The target is a BolA-like protein from an oomycete, and the site poses a mixed chemical problem. A helix rich in positive charge lies beside strands that offer nonpolar surface and backbone groups. An antibody Fv must meet both with one set of loops.

Target sequence: MWGALRRGLTPSQRSSSQGLSAMRRMLSTKSEAELAMQASLESQLEATHVKVLDVSGGCGAMYDIEIVSPRFVGQSRVKQHRMVNEALKNEIKEMHGLTIRTLTPEQFAAKQ

Starting design: VH: QITLKESGPTLVKPTQTLTLTCTVSGFSLTFNIVHWIRQPPGKALEWLGVIWYDGEIYYNAAFMSRLTITKDNSKNQVVLTMNNMDPVDTATYYCAREDMIILEIEYWGQGTLVTVSS VL: DIQMTQSPSSLSASVGDRVTITCKASQDIENNVAWYQQKPGKAPKLLIYDASTRQTGVPDRFSGSGYGTDFTFTISSLQPEDIATYFCQQDYNEYRTFGQGTKLEIK

Folding the sequences together gives this model.
């Protein structure tokens, strides 16, 4: 399921004074896709902290995800990643790159 | 462009310690997972171990008594140290990155042949 | 800890033949098997993961199947460029285990 995605995206934006202002706004506000993925993870995995960041300059092609869930307790890290992959299976079919960082609530508290 | 490159000595004497450095580019070690794998000439691939983005390490039990994996996130380097080298340790050594979308080892270095001989 | 027993260790076949390689896991690993192709002097290349999913760009003559402990890799019609050694690999947990490999030659 996950293996249909490919890496290697090109940026779609050009630098300018107006482009720098628009880029700053994009970095400070969440896209619809980022919010939808966050809501899906919160709903399906009972996540207590979710951070979804488009790392492709706003193209929606590459995402960094940090997720904290009590459902990760007692699971191998590989199983945790598979749980995220399943929860996002409809969203990731259109991504070209994805990086996921999973934490238990205890691990997250220790990181703070 | 994702790249991994192994560097270090190509000839090591028996009993010496091998140190290999995997220099990476195009990705962050704080969000990714790097494996070490070796292959004796004409033989099977042998998985040595893995270091995760938070620094946690999992070793192949057959090697863990003499194997250490470390990394420096700021230098983009993952380091393999193997003590007490023996001629049977002659192999091509690879570092490789896991693709986090498909959860498989997909990006391999070119490998470096290490010969253990007097 | 998880062992992968691959067979056969070597195989000779003609162009156009159907080639089958098997791999047995020492415990139930669900569908957590990948298959790699390695040509001489090169790093391995991922062909199949999750037992049956082809990696992007891999020709459809390559396929895989299995669940639990018994896994099969198939080349439906062997081509000259398929000369390589093939490895199964388990990825059930944080550890990895490769099978011993199958060296494939053309008659």
């Amino acid at each position: 399921m996950w293996g249909a995605l490919r890496r290697g995206l090109t940026p779609s934006q050009r630098s300018s004074s107006q482009g720098l202002s628009a880029m700053r706004r994009m970095l400070s506000t969440k896209s619809e896709a980022e919010l939808a993925m966050q809501a899906s993870l919160e709903s399906q995995l009972e996540a207590t902290h979710v951070k979804v960041l488009d790392v492709s300059g706003g193209c929606g092609a590459m995402y960094d995800i940090e997720i904290v869930s009590p459902r990760f307790v007692g699971q191998s890290r590989v199983k945790q990643h598979r749980m995220v992959n399943e929860a996002l299976k409809n969203e990731i079919k259109e991504m070209h790159g994805l990086t996921i960082r999973t934490l238990t609530p205890e691990q997250f508290a220790a990181k703070q | 462009q994702i790249t991994l490159k192994e560097s270090g000595p190509t000839l090591v004497k028996p009993t010496q310690t091998l140190t290999l450095t995997c220099t990476v580019s195009g990705f962050s070690l704080t969000f990714n997972i790097v494996h070490w794998i070796r292959q004796p000439p004409g033989k099977a691939l042998e998985w040595l171990g893995v270091i995760w983005y938070d620094g946690e390490i999992y070793y192949n039990a057959a090697f863990m008594s003499r194997l250490t994996i470390t990394k420096d996130n700021s230098k983009n380097q993952v380091v393999l140290t193997m003590n007490n080298m023996d001629p049977v340790d002659t192999a091509t050594y690879y570092c490789a990155r896991e693709d986090m979308i498909i959860l498989e080892i997909e990006y391999w270095g070119q490998g470096t042949l290490v010969t253990v001989s007097s | 800890d998880i062992q992968m027993t691959q067979s056969p260790s070597s195989l000779s076949a003609s162009v156009g033949d159907r080639v089958t390689i098997t791999c047995k896991a020492s415990q139930d690993i669900e569908n957590n098997v990948a298959w790699y192709q390695q040509k001489p002097g090169k790093a391995p290349k991922l062909l199949i993961y999750d037992a049956s999913t082809r990696q992007t760009g891999v020709p459809d003559r390559f396929s895989g199947s299995g669940y639990g402990t018994d896994f099969t890799f198939t080349i439906s019609s062997l081509q000259p460029e398929d000369i390589a050694t093939y490895f199964c690999q388990q990825d059930y947990n944080e550890y990895r285990t490769f099978g011993q490999g199958t060296k494939l030659e053309i008659k």

All structures and binding outcomes here are computed, not measured in a laboratory. Antibody residues carry HC (heavy chain) or LC (light chain), and unprefixed residues belong to the target. Numbering is sequential along each chain. Each candidate is built from and compared with the incumbent, the best design so far.

## Candidate 1

HC Y53 rests against R101 and hydrogen-bonds to the T102 backbone, while HC D54 forms a salt bridge with R77. What follows from HC Y53R with HC D54Y?

Result: The candidate ranks far lower. Its pose is too uncertain to assign contacts. Removing an acid and adding a base near target arginines plausibly spoils the charge match.

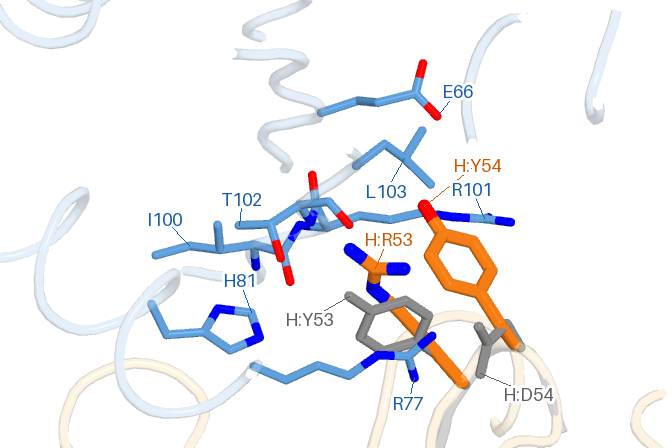
HC Y53R and HC D54Y are laid onto the earlier pose near R77, R101 and T102, with old side chains gray, new ones orange and target residues blue. Here and below, any dashes link polar atoms that lie close in one sampled model; only those that persist from model to model count as bonds in the text.

## Candidate 2

LC N93 grazes V78. LC E94 lies against S76, R77 and V78, hydrogen-bonding to the backbone of the last two. How does LC N93G with LC E94H fare?

Result: The ranking is about unchanged. Both new residues make only glancing contact and the backbone bonds disappear, while HC I101 gains contact with I92. The contacts do not clearly explain this tolerance. The start remains the incumbent.

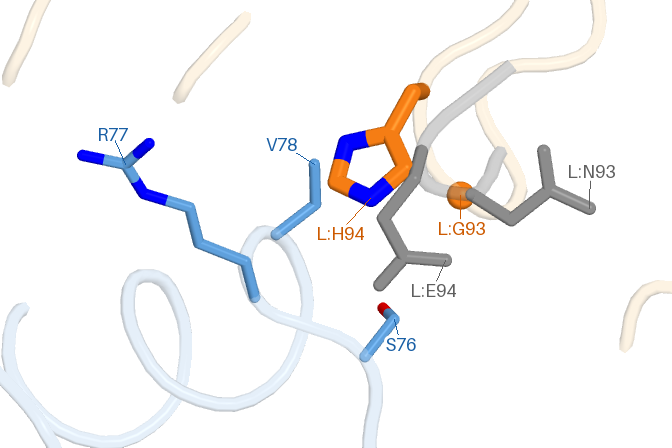
LC N93G and LC E94H appear with S76, R77 and V78.

## Candidate 3

HC I101 touches G97 and L98, and its backbone bonds to N85. LC D91 holds R82 through a salt bridge and a backbone hydrogen bond. What do HC I101Q and LC D91S do?

Result: The pair ranks better and is carried forward. The glutamine meets I92 and bonds to its backbone, while the serine replaces the salt bridge with a hydrogen bond. The pose shifts, bringing HC F31 onto V55, M62 and G97 and taking HC Y53 off R101 and T102. Better strand coverage may be responsible, but neither substitution can be credited alone.

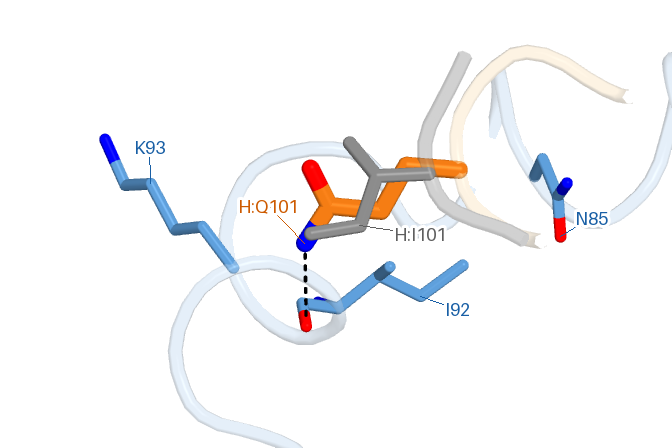
HC I101Q appears with N85, I92 and K93, the old binder laid onto the new pose.

## Candidate 4

In the second HC loop, HC D54 pairs with the charge of R77, which HC Y58 only brushes. What happens with HC D54T and HC Y58I?

Result: A large predicted loss. The threonine finds no steady partner, the isoleucine stays marginal, and HC W52 loses V78. The missing salt bridge is the likeliest cause, since threonine cannot balance arginine's charge.

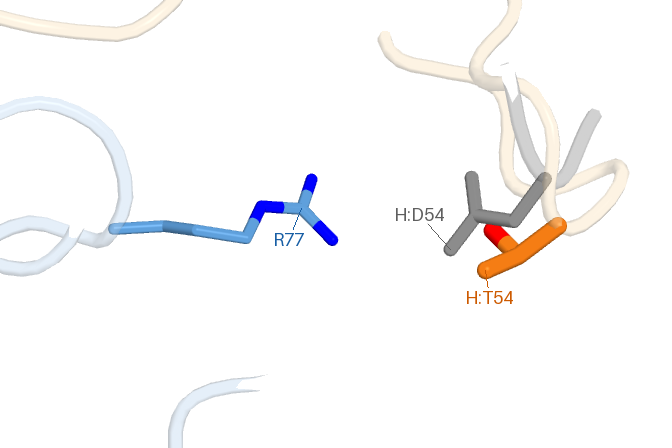
HC D54T is shown with R77.

## Candidate 5

LC N32, in the first LC loop, lies against R82 and hydrogen-bonds to it. How does LC N32Y compare?

Result: It ranks worse. Tyrosine keeps the contact without the hydrogen bond, and the pose shifts, drawing HC F31 off V55, M62 and G97. The compact amide probably fits beside this arginine better than a long ring does.

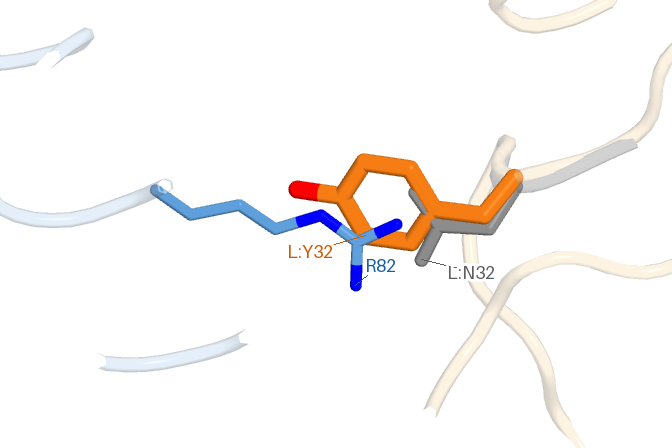
LC N32Y appears with R82, the old binder laid onto the new pose.

## Candidate 6

HC F31 covers V55, M62 and G97 through T99. LC E94 bonds to the backbone of R77 and V78. Where do HC F31Y and LC E94T place the design?

Result: It ranks lower. The tyrosine loses G97 and L98, and the threonine merely skims V78. A hydroxyl may suit the largely nonpolar patch poorly, though either substitution could contribute.

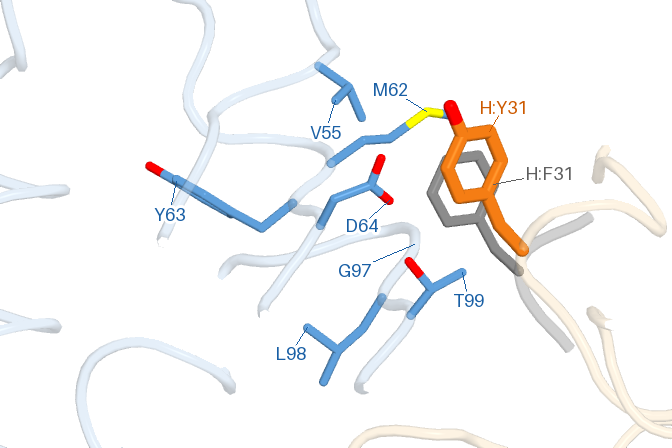
HC F31Y is shown with V55, M62, G97, L98 and T99.

## Candidate 7

HC W52 spans R77, V78 and H81 on the helix, whose first turn LC E94 hydrogen-bonds to. What comes of HC W52Y with LC E94F?

Result: This is a poorer predicted binder. The tyrosine retains only R77, the phenylalanine hardly reaches V78, and a shifted pose takes HC F31 off V55, M62 and G97. Loosening neighboring holds on the helix together may be the trouble.

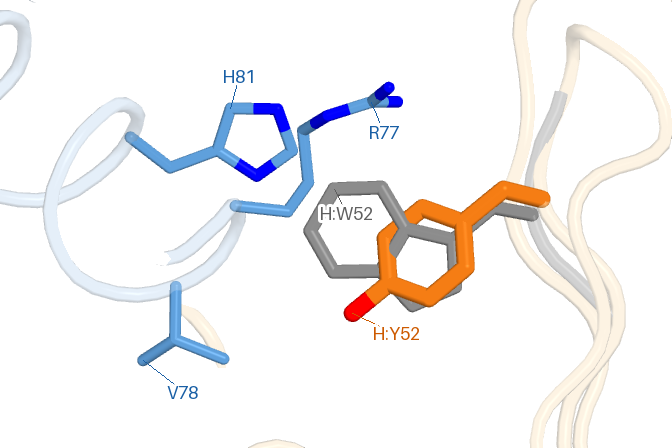
HC W52Y appears with R77, V78 and H81, the old binder laid onto the new pose.

## Candidate 8

HC I102, in the third HC loop, makes only faint contact with R82. What does HC I102T do?

Result: It ranks higher and becomes the incumbent. The threonine has no steady target contact, but HC M100 now settles on M95, G97 and L98, while HC Q101 loses its bond to I92. The benefit seems indirect: a smaller, more polar residue may let the loop sit differently.

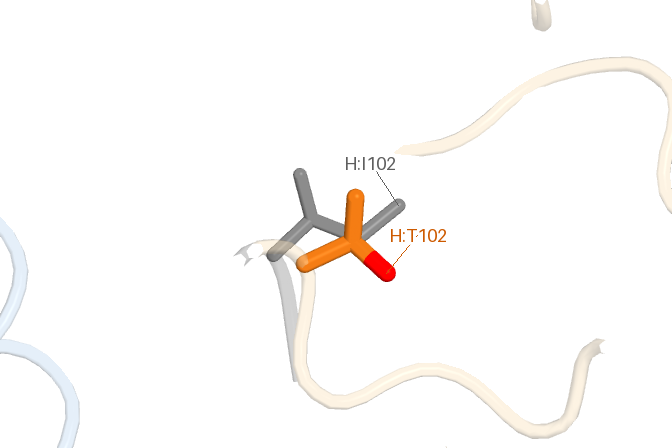
HC I102T is shown with no target residue close enough to draw.

## Candidate 9

HC Y53 now lies against H81 and T99 and hydrogen-bonds to the I100 backbone. How does HC Y53L fare?

Result: It ranks far worse. Leucine keeps only T99. It has no hydroxyl for the backbone bond and apparently lacks the shape to bridge helix and strand.

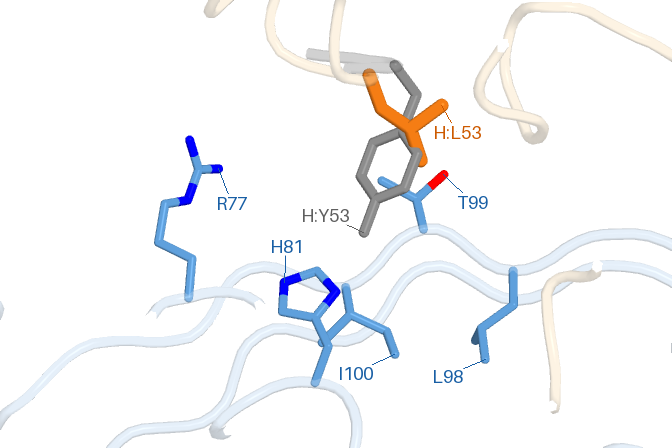
HC Y53L is shown with H81, T99 and I100.

## Candidate 10

HC T30 just reaches T99, which HC Y53 contacts along with H81 and I100. What follows from HC T30I with HC Y53D?

Result: A predicted loss. The isoleucine remains peripheral, and the aspartate only grazes R77 and the strand from L98 to I100. Its charge may suit the neighborhood, but it seems too short to replace the ring.

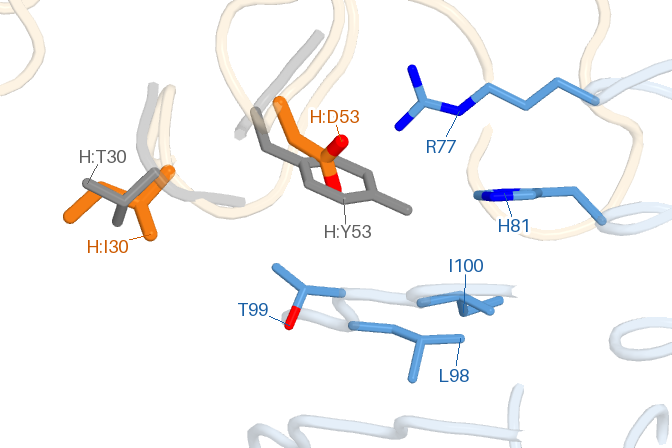
HC T30I and HC Y53D appear with R77, H81, T99 and I100.

## Candidate 11

HC F31 covers the patch around V55, M62 and G97, while HC L103 leans on H81 and R82. What happens with HC F31L and HC L103I?

Result: The candidate ranks about level, so the incumbent stays. The leucine keeps only M62 and T99, the isoleucine preserves both helix contacts, and HC M100 adds H96. Retaining nonpolar character may be enough at these positions.

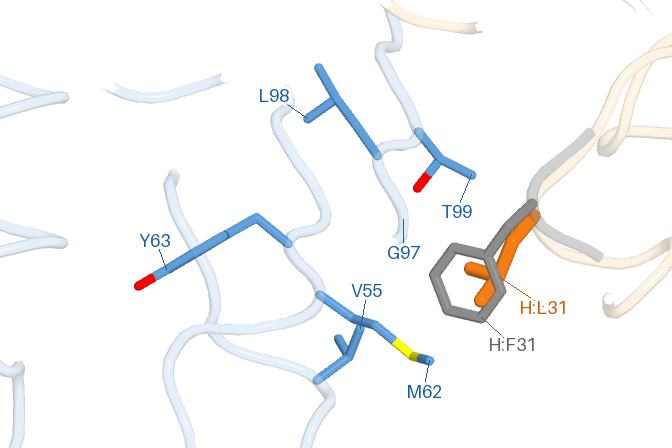
HC F31L is shown with V55, M62, G97 and T99.

## Candidate 12

HC Y53 links H81 with T99 and the I100 backbone. What does HC Y53R do by itself?

Result: It gives a far poorer predicted binder. Arginine touches T99 and hydrogen-bonds to H81 and the L98 backbone, but misses I100. The new bonds probably cannot repay the lost ring and the positive charge placed near R77.

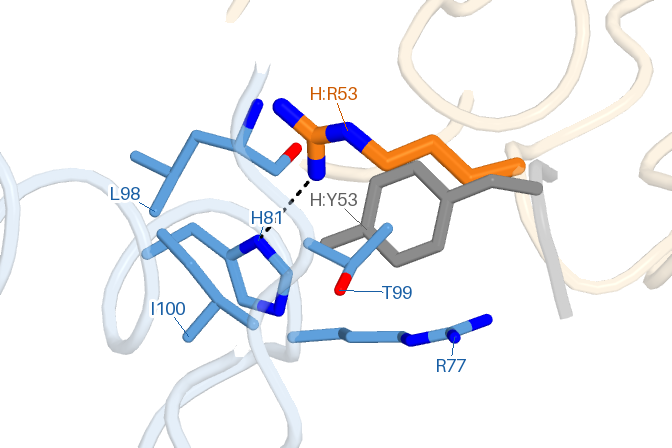
HC Y53R appears with R77, H81, L98, T99 and I100.

## Candidate 13

HC Y53 and HC L103 both touch H81, the former also reaching the strand and the latter R82. How does HC Y53N with HC L103H compare?

Result: The pair ranks lower. The asparagine scarcely meets T99, while the histidine contacts V78 and bonds to H81 but leaves R82. HC F31 and HC M100 also lose some packing. Removing the tyrosine could explain the loss, so the histidine's effect is unresolved.

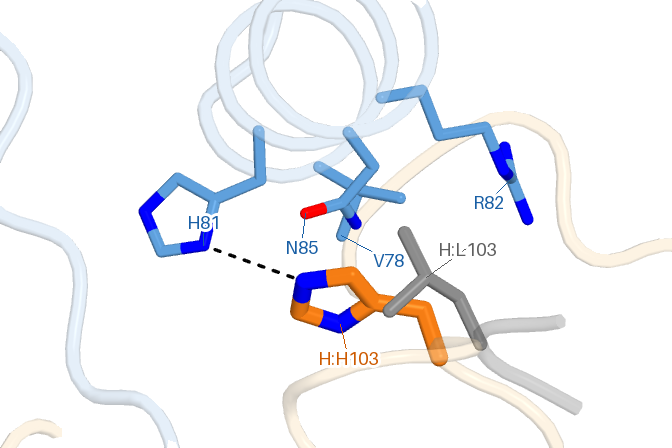
HC L103H is shown with V78, H81, R82 and N85.

## Candidate 14

HC N32 has no lasting target contact, and HC W52 rests on R77, V78 and H81. What comes of HC N32F with HC W52Y?

Result: A predicted gain, and both substitutions are kept. The phenylalanine reaches G97, the tyrosine holds R77 and H81, and the LC Y92 backbone gains a bond to S76. Glycine leaves room for a ring to approach the strand, which may help. HC W52Y also appeared in a lower-ranked pair, so its own contribution is uncertain.

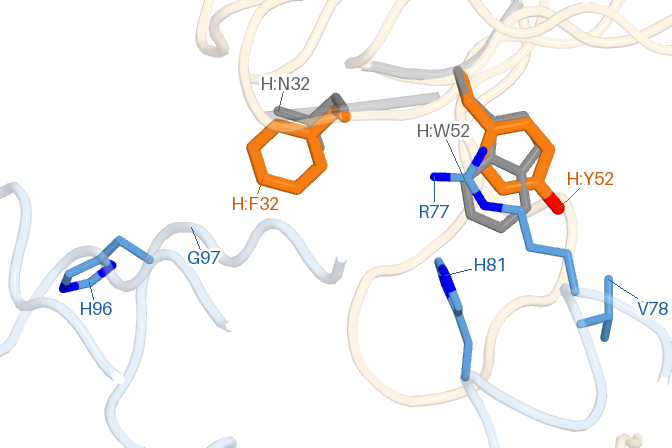
HC N32F and HC W52Y appear with R77, V78, H81 and G97.

## Candidate 15

HC Q101 touches I92, and its backbone bonds to N85. Where does HC Q101L rank?

Result: About the same, and the incumbent stays. Leucine keeps the backbone bond and spreads across K89, I92 and K93. The wider contact brings no clear predicted gain, suggesting that this position accepts polar and nonpolar side chains alike.

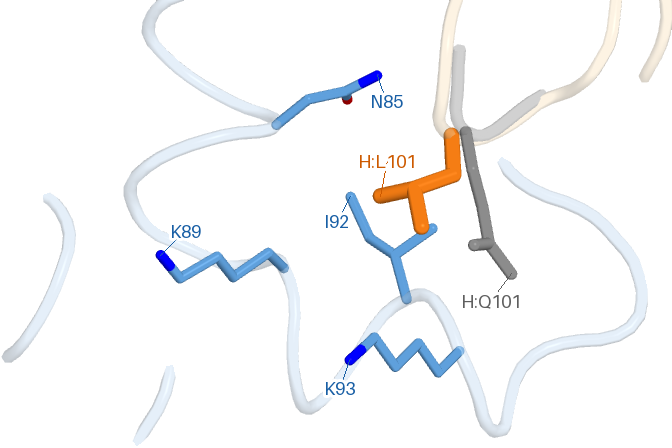
HC Q101L is shown with N85, K89, I92 and K93.

## What the target wants

Candidate 14 is the overall best and ranks far better than the start. It carries HC N32F, HC W52Y, HC I101Q, HC I102T and LC D91S, and its interface is confidently predicted.

Final design: VH: QITLKESGPTLVKPTQTLTLTCTVSGFSLTFFIVHWIRQPPGKALEWLGVIYYDGEIYYNAAFMSRLTITKDNSKNQVVLTMNNMDPVDTATYYCAREDMQTLEIEYWGQGTLVTVSS VL: DIQMTQSPSSLSASVGDRVTITCKASQDIENNVAWYQQKPGKAPKLLIYDASTRQTGVPDRFSGSGYGTDFTFTISSLQPEDIATYFCQQSYNEYRTFGQGTKLEIK

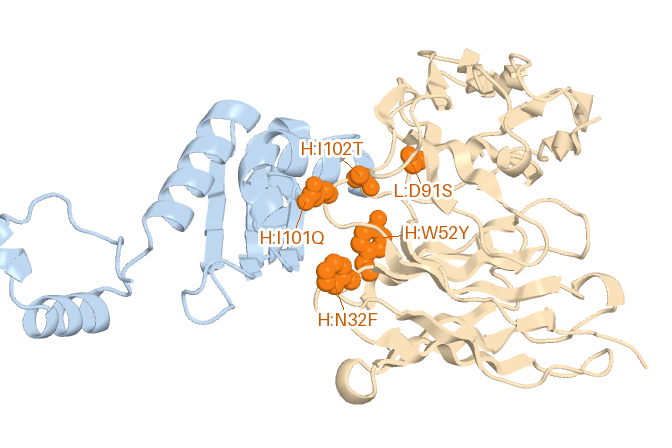
The whole final complex shows the target in pale blue, the binder in pale orange and side chains that differ from the start as orange spheres.

Along the helix, the predictions favor acids and compact hydrogen-bonding groups. HC D54 and HC E56 pair with R77, LC E30 with K79, and HC E104 with R82, which LC N32 and LC S91 also hold. An aromatic residue at HC 52 and a branched nonpolar one at HC 103 supply packing. LC E94 bonds to the helix backbone, although one candidate gave this up without clear cost.

Over the strands, they favor nonpolar side chains such as HC F31, HC F32 and HC M100, supported by threonine at HC 102. The clearest preference is for tyrosine at HC 53, with its ring on T99 and its hydrogen bond to the I100 backbone. The predictions argue against replacing that tyrosine or putting a bulky ring at LC 32 and, from paired substitutions only, against removing the acid at HC 54.